# Fitting a helical minibinder to a helix-turn-helix protein

How does a small protein grip a surface that is part oily and part charged? This site, on a helix-turn-helix protein from Actinomycetes, sets aromatic rings and small nonpolar residues between acidic side chains, beside a glycine-rich loop. A binder has to cover the nonpolar patch without stranding polar groups away from water.

Target sequence: MNHSQWKTRRTRALLGEEVEVSEAYVEAGYAFALGQAVYDRRTALGLSQAELARRAGMTQPQISNIESGGTVPTLALLARLTRALDASLNIALDDDRSSFSFTPHAAA

Starting minibinder, 85 residues: MTMKEKIEILEEAKKAARVKIRDAMRAGDRKELRKLLAQAERNMGITKQLYAESPNETEELRKRLIKLIGAFQFAIDWIENFLNQ

A model of the two together, with the target as the first chain:
């Protein structure tokens, strides 16, 4: 899928609720991108979801929901999660692309 | 089955689909991704129909349907972008 096709699909809205659907689409993208980053860092550290949950003071279902792209947690929860992952969280938000990445402390 | 119950089923399907899509992409399993794409397209169609049937439902339920539509559209685009690389 090229960039032009992506934009066309993103702007194809339903029945005049275009703004609300567009916002929901963008939020889904953020939640998924964060979930991917958390999954990658957790598995790079060799941690189970339960182990990460314990480190972060969260429940395993909370970790699972974040990793599956079900939610974007509050900044406070993100800070706890980032500390538990022994990393810094980098967020770049741009018009057509967003990225989430965890930079290991040892390499930062 | 009530509108609320139908929405709950779709919300669970959305969560399950995201996990399966991630796993299939990491495995490079293009056959599974095409299956998941078809499922997302079907669930999008169901959700759009429920939204069309929802003018007398609560604003809460209507907003949940909008969130589902956006999420299934994102999943569709996500899978298609991967498959066309």
């Amino acid at each position: 899928m090229n960039h032009s096709q992506w934009k066309t699909r993103r702007t194809r809205a339903l029945l005049g609720e275009e703004v609300e659907v567009s916002e929901a689409y963008v939020e889904a993208g953020y939640a998924f991108a964060l979930g991917q980053a958390v999954y990658d860092r957790r598995t790079a550290l060799g941690l189970s979801q339960a182990e990460l949950a314990r480190r972060a003071g969260m429940t395993q279902p909370q970790i699972s929901n974040i990793e599956s792209g079900g939610t974007v947690p509050t900044l406070a929860l993100l800070a706890r999660l980032t500390r538990a992952l022994d990393a810094s969280l980098n967020i770049a938000l741009d018009d057509d692309r967003s990225s989430f990445s965890f930079t290991p402390h040892a390499a930062a | 089955m009530t509108m609320k119950e139908k929405i709950e089923i779709l919300e669970e399907a959305k969560k399950a689909a995201r996990v399966k899509i991630r796993d299939a992409m990491r495995a490079g399993d293009r056959k599974e991704l095409r299956k998941l794409l078809a499922q997302a397209e079907r669930n999008m169609g169901i959700t759009k129909q429920l939204y069309a049937e929802s003018p007398n439902e609560t604003e809460e339920l209507r907003k949940r349907l909008i969130k589902l539509i956006g999420a299934f559209q994102f999943a569709i685009d996500w899978i298609e972008n991967f498959l066309n690389q």

All structures and outcomes here are computational predictions, and none has been measured in the lab.

At the start, the binder's helix 1 meets target Gln36, Tyr39, Asp40, Ser68 and Gly69, while helix 3 lies along target Glu20 to Phe32. Each mutant is made from, and compared with, the working design, the best so far.

## 1. N81V

N81V leaves the ranking about where it was and is not kept. Neither asparagine nor valine makes a lasting target contact from this spot on helix 3.

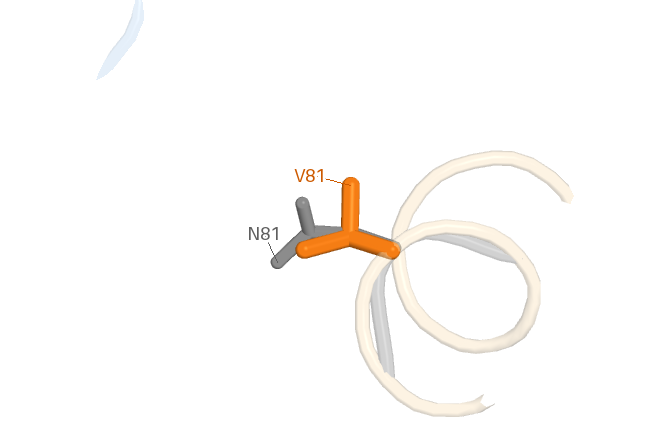
N81V, with the old binder overlaid on the new pose, the old side chain gray and the new orange; target residues, blue in close-ups, are too distant to appear. Each close-up shows one of several predicted models, with close polar atoms joined by dashes; the discussion ignores those that don't recur across predictions.

## 2. V19A and I66M

Together, V19A and I66M are expected to hurt. On helix 1, the shorter Ala19 only grazes target Ser68, where valine rested. On helix 3, Met66 keeps target Glu20 and Val21 and adds Glu18. The lost packing may outweigh the gain, but neither replacement is tested alone.

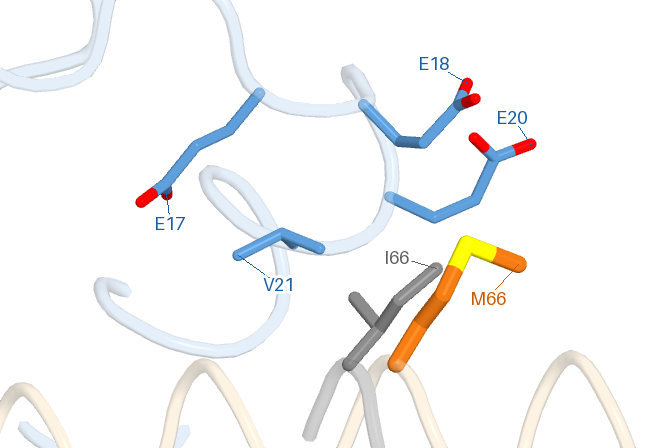
I66M with target Glu17, Glu18, Glu20 and Val21.

## 3. W78K

The W78K mutant ranks better and becomes the working design. Tryptophan and lysine both lean on target Phe32 from helix 3, so the contacts do not explain the gain. Possibly lysine's carbon chain supplies enough packing while its charged tip suits the surrounding water.

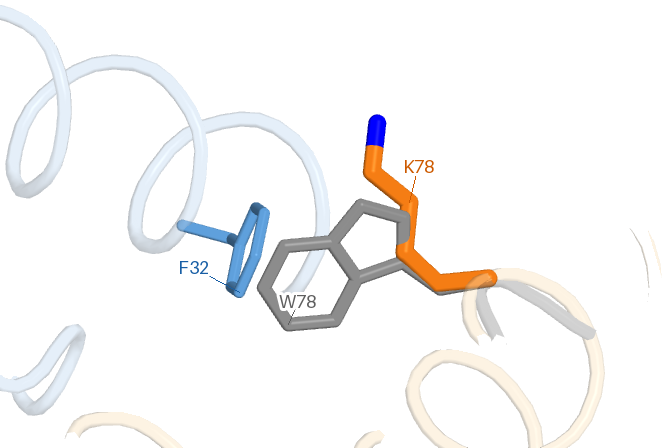
W78K beside target Phe32, with the old binder overlaid on the new pose.

## 4. M44L

M44L is predicted to be tolerated, with no gain, so methionine stays. Neither nonpolar side chain steadily engages the target from this helix 2 position.

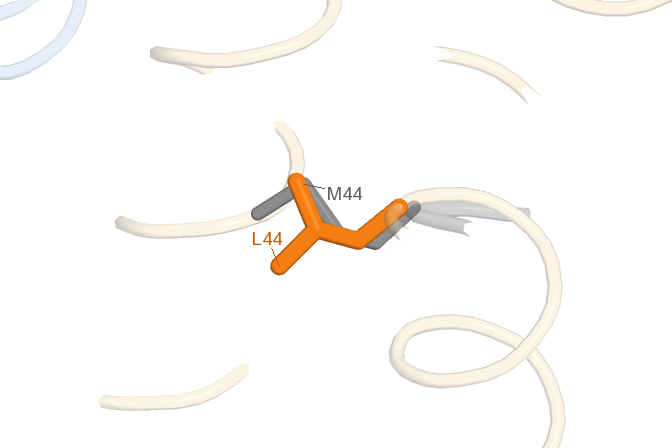
M44L, with no target residue near enough to draw.

## 5. I69Y

With I69Y, the design is expected to be a weaker binder. Tyrosine sits against target Val21 just as isoleucine does on helix 3, but the binder shifts its pose. That movement may matter, since the local contact offers no explanation.

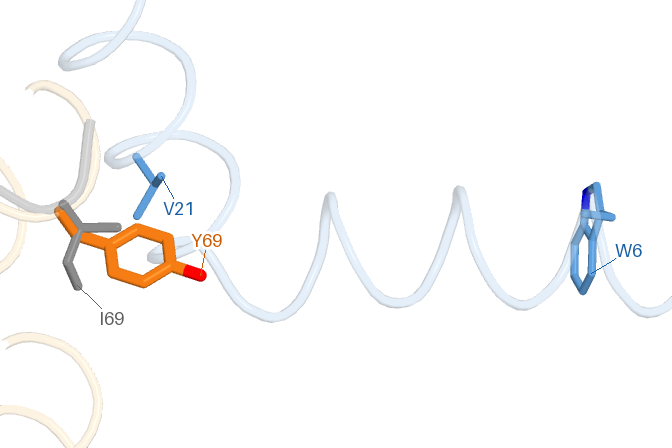
I69Y with target Trp6 and Val21.

## 6. K15E and F74W

The pair K15E and F74W is predicted to be damaging. Binder position 15 skims target Asn65 and Ser68 either way, with glutamate also brushing Gly70. Trp74 covers the same target residues as phenylalanine: Tyr25, Ala28, Gly29 and Phe32. Binder Lys78, however, loses Phe32. The larger ring may displace it, though the charge reversal could also contribute.

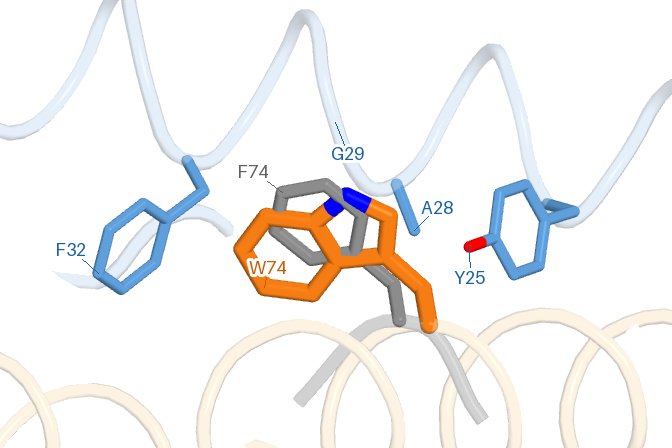
F74W with target Tyr25, Ala28, Gly29 and Phe32.

## 7. I66Q

I66Q ranks about level with the working design and is set aside. Glutamine preserves the packing against target Glu20 and Val21, but the binder moves. Its Lys67 settles onto target Ala24, while its Val19 leaves Ser68, its Arg22 leaves Tyr39 and its Arg26 loses the salt bridge to Asp40. A similar rank can hide a rearranged interface.

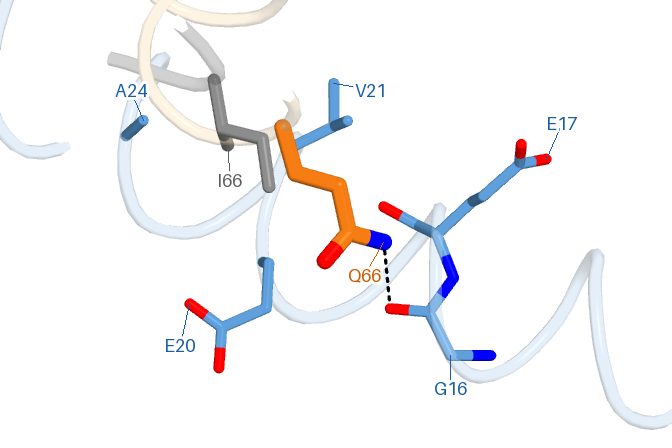
I66Q with target Glu17, Glu20, Val21 and Ala24.

## 8. K14A and Q73M

Combining K14A with Q73M is expected to help, and both are carried forward. Ala14 gives up lysine's faint touch on target Gly70. Met73 retains glutamine's contact with target Tyr25 and also reaches Val21, while binder Arg18 gains a hydrogen bond to the target's Ser68 backbone. Methionine plausibly suits those largely nonpolar neighbours, but the credit belongs to the pair.

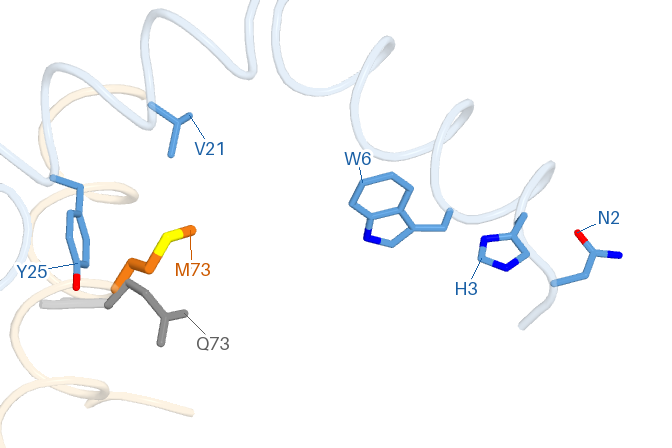
Q73M with target residues including Trp6, Val21 and Tyr25.

## 9. I66L and K67L

The mutant carrying I66L and K67L ranks worse. Leu66 adds target Glu17 to Glu20 and Val21, and Leu67 rests on target Ala24, which lysine only grazed. The pose changes: binder Lys63 meets target Glu20, but Val19 parts from target Ser68, and Arg22 from target Gln36 and Tyr39. Helix 3 seems to gain contact at helix 1's expense.

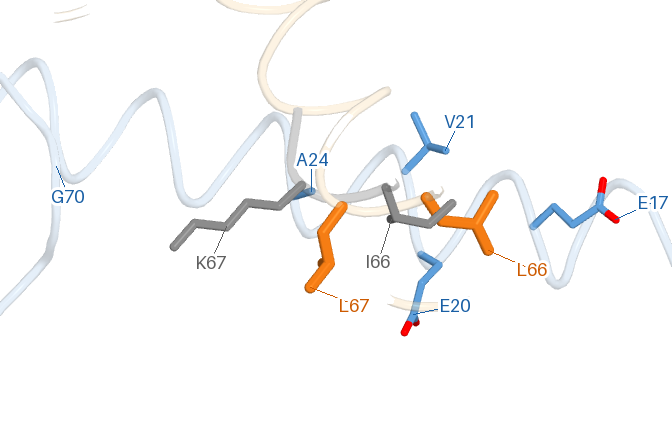
I66L and K67L with target Glu17, Glu20, Val21, Ala24 and Gly70.

## 10. R26H and K67E

R26H plus K67E is expected to give a weaker binder. His26 still lies against target Tyr39 but lacks arginine's salt bridge to Asp40. Binder Glu67 hardly meets target Ala24 and loses lysine's slight contact with target Gly70. Both replacements make the binder more negative near an acidic surface, so either could be responsible.

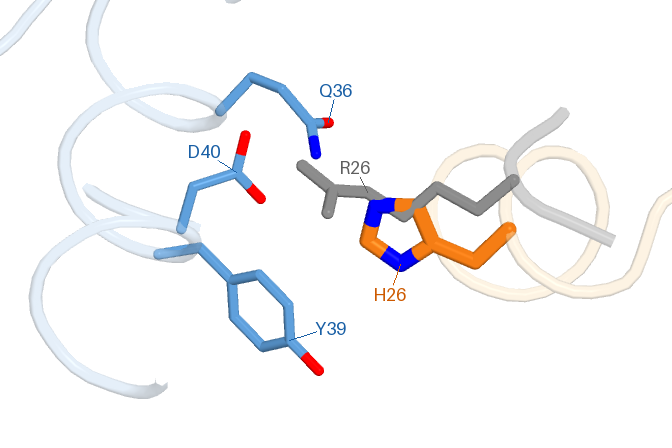
R26H with target Gln36, Tyr39 and Asp40.

## 11. G70S

G70S is predicted to be severely damaging. The binder's Gly70 sits lightly against target Val21, Ala24, Tyr25 and Ala28. Serine presses on Ala24 and Tyr25 and hydrogen-bonds to the Val21 backbone, yet binder Ile69 and Met73 both lose Val21. Even a small side chain apparently wedges the helices apart.

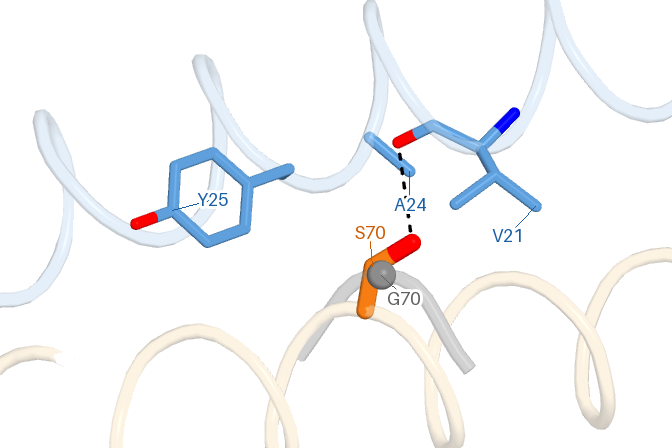
G70S with target Val21, Ala24 and Tyr25.

## 12. R18F

R18F is predicted to be advantageous and joins the working design. Phenylalanine forfeits arginine's hydrogen bonds to the backbone of target Ser68 and Gly69, but still lies against both and adds Phe32. Binder Ile21 also reaches Phe32, and binder Lys15 hydrogen-bonds to target Asn65 and rests on target Gly70. Enclosing the target's aromatic ring likely helps repay the lost bonds.

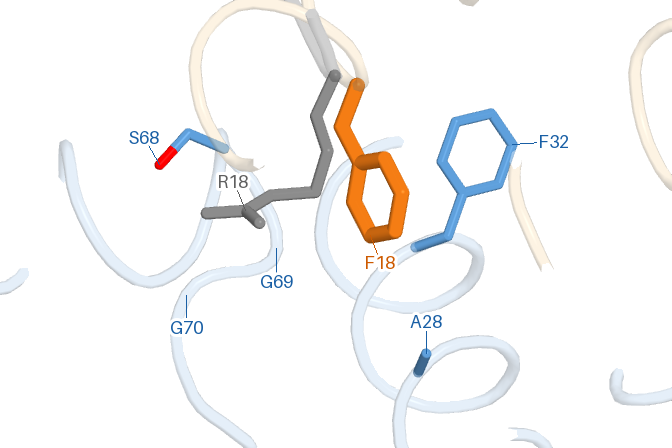
R18F with target Ala28, Phe32, Ser68, Gly69 and Gly70.

## 13. I69W

I69W is expected to make little difference and is not adopted. Tryptophan takes over isoleucine's contact with target Val21. Binder Arg62 gains a salt bridge to target Glu20, and Lys67 a hydrogen bond to the target's Gly70 backbone, while Tyr51 loses its hydrogen bond to target Glu17. These changes may cancel.

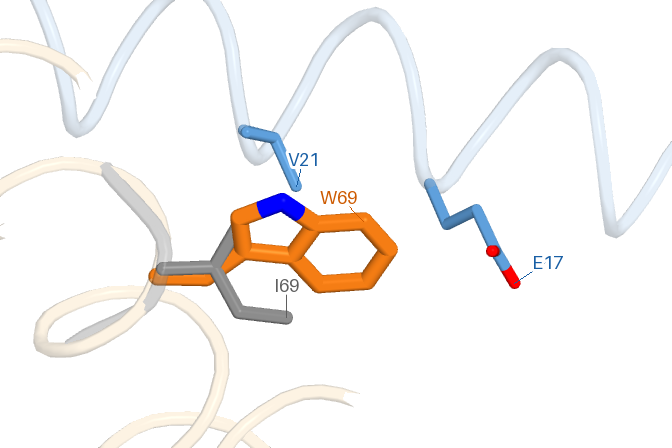
I69W with target Glu17 and Val21.

## 14. R22M

The replacement R22M is expected to hurt. Methionine keeps target Gln36 but trades Tyr39 for Phe32 and Gly35, and binder Arg26 picks up Tyr39. Arginine's long, charged side chain may simply fit this more polar end of the site better.

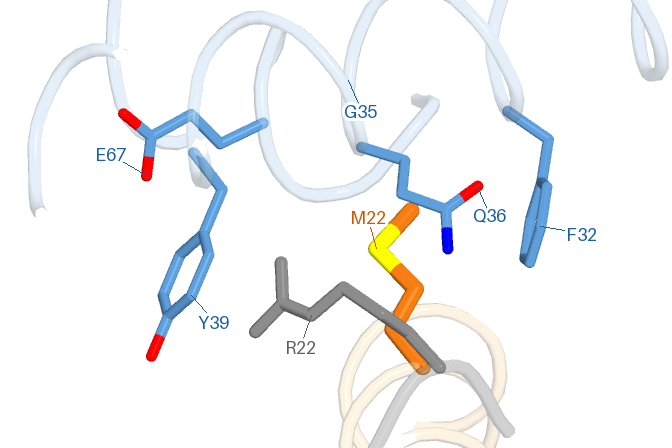
R22M with target Phe32, Gly35, Gln36, Tyr39 and Glu67.

## 15. I69M

The I69M mutant ranks about the same, so isoleucine remains. Methionine also contacts target Val21. Binder Met73 loses that residue, perhaps offset by a new hydrogen bond from binder Lys67 to the target's Gly70 backbone.

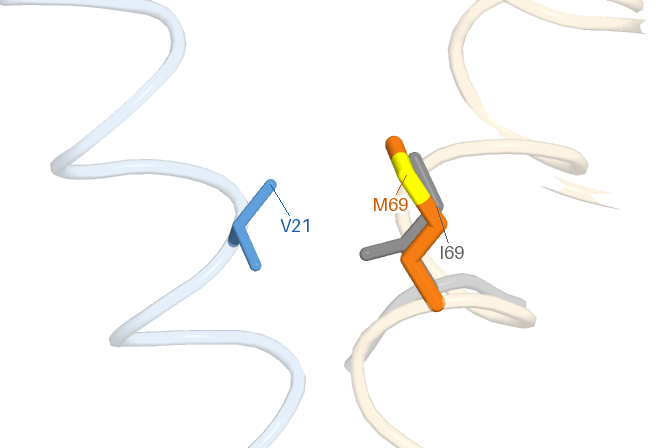
I69M beside target Val21.

## 16. I69S

I69S is predicted to be tolerated, leaving the working design unchanged. Serine scarcely reaches target Val21, and binder Lys67 again bonds to the target's Gly70 backbone. Isoleucine's packing here appears dispensable.

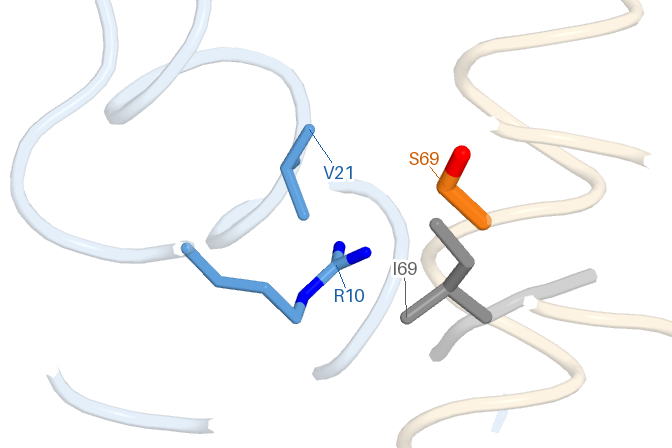
I69S with target Arg10 and Val21.

## 17. R26Q and G70Y

With R26Q and G70Y, the design ranks far worse. Gln26 loses the salt bridge, merely brushing target Tyr39 and Asp40. Tyr70 meets target Tyr25 where glycine fitted lightly, and the pose shifts. Binder Phe18 loses target Gly69, Ile21 loses target Phe32, and Tyr51 loses its bond to target Glu17. Crowding at binder position 70 would agree with G70S, though R26Q may share the blame.

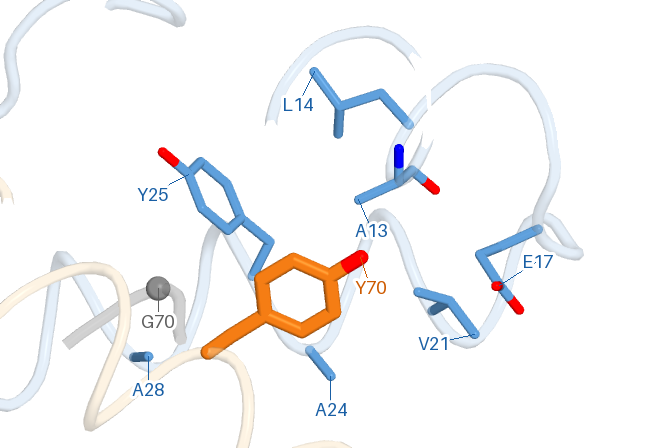
G70Y with target residues including Val21, Ala24, Tyr25 and Ala28.

## What this target wants

The best design overall is mutant 12, which carries K14A, R18F, Q73M and W78K. It ranks far better than the start, and its interface is predicted with confidence.

Final sequence: MTMKEKIEILEEAAKAAFVKIRDAMRAGDRKELRKLLAQAERNMGITKQLYAESPNETEELRKRLIKLIGAFMFAIDKIENFLNQ

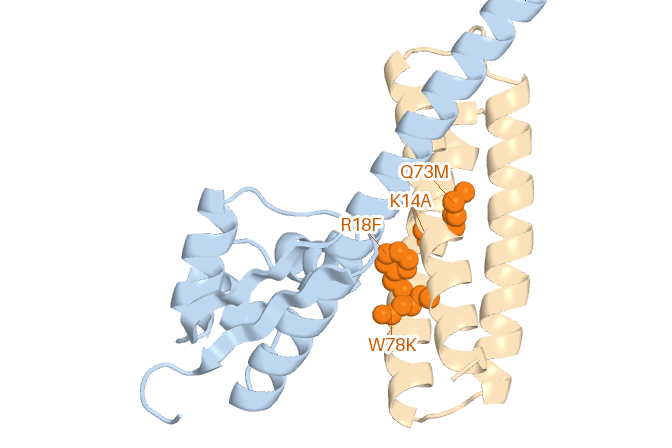
The final complex, with the target pale blue, the binder pale orange and side chains that differ from the start as orange spheres.

The predictions favor a nonpolar centre. Binder Phe18, Ile21, Phe74 and Lys78 surround target Phe32, with phenylalanine preferred over arginine at 18 and lysine over tryptophan at 78. Binder Ile66 and Met73 cover target Val21, while Met73, Phe74 and the hydrogen-bonding Asp77 hold target Tyr25. Binder position 70 appears to need glycine so that the helices can lie close.

At the rim, the predictions favor polar partners: binder Arg22 against target Gln36 and Tyr39, and probably Arg26 opposite target Asp40, although it is never replaced alone. Binder Lys15 bonds to target Asn65, and binder Tyr51 and Arg62 engage target Glu17. Binder position 69 is permissive, accepting serine, methionine and tryptophan, though not tyrosine.

The changes to avoid, by these predictions, are adding a side chain at binder position 70, giving up the arginines at 22 and 26, and assuming that extra local contact is worth disturbing the packing around it.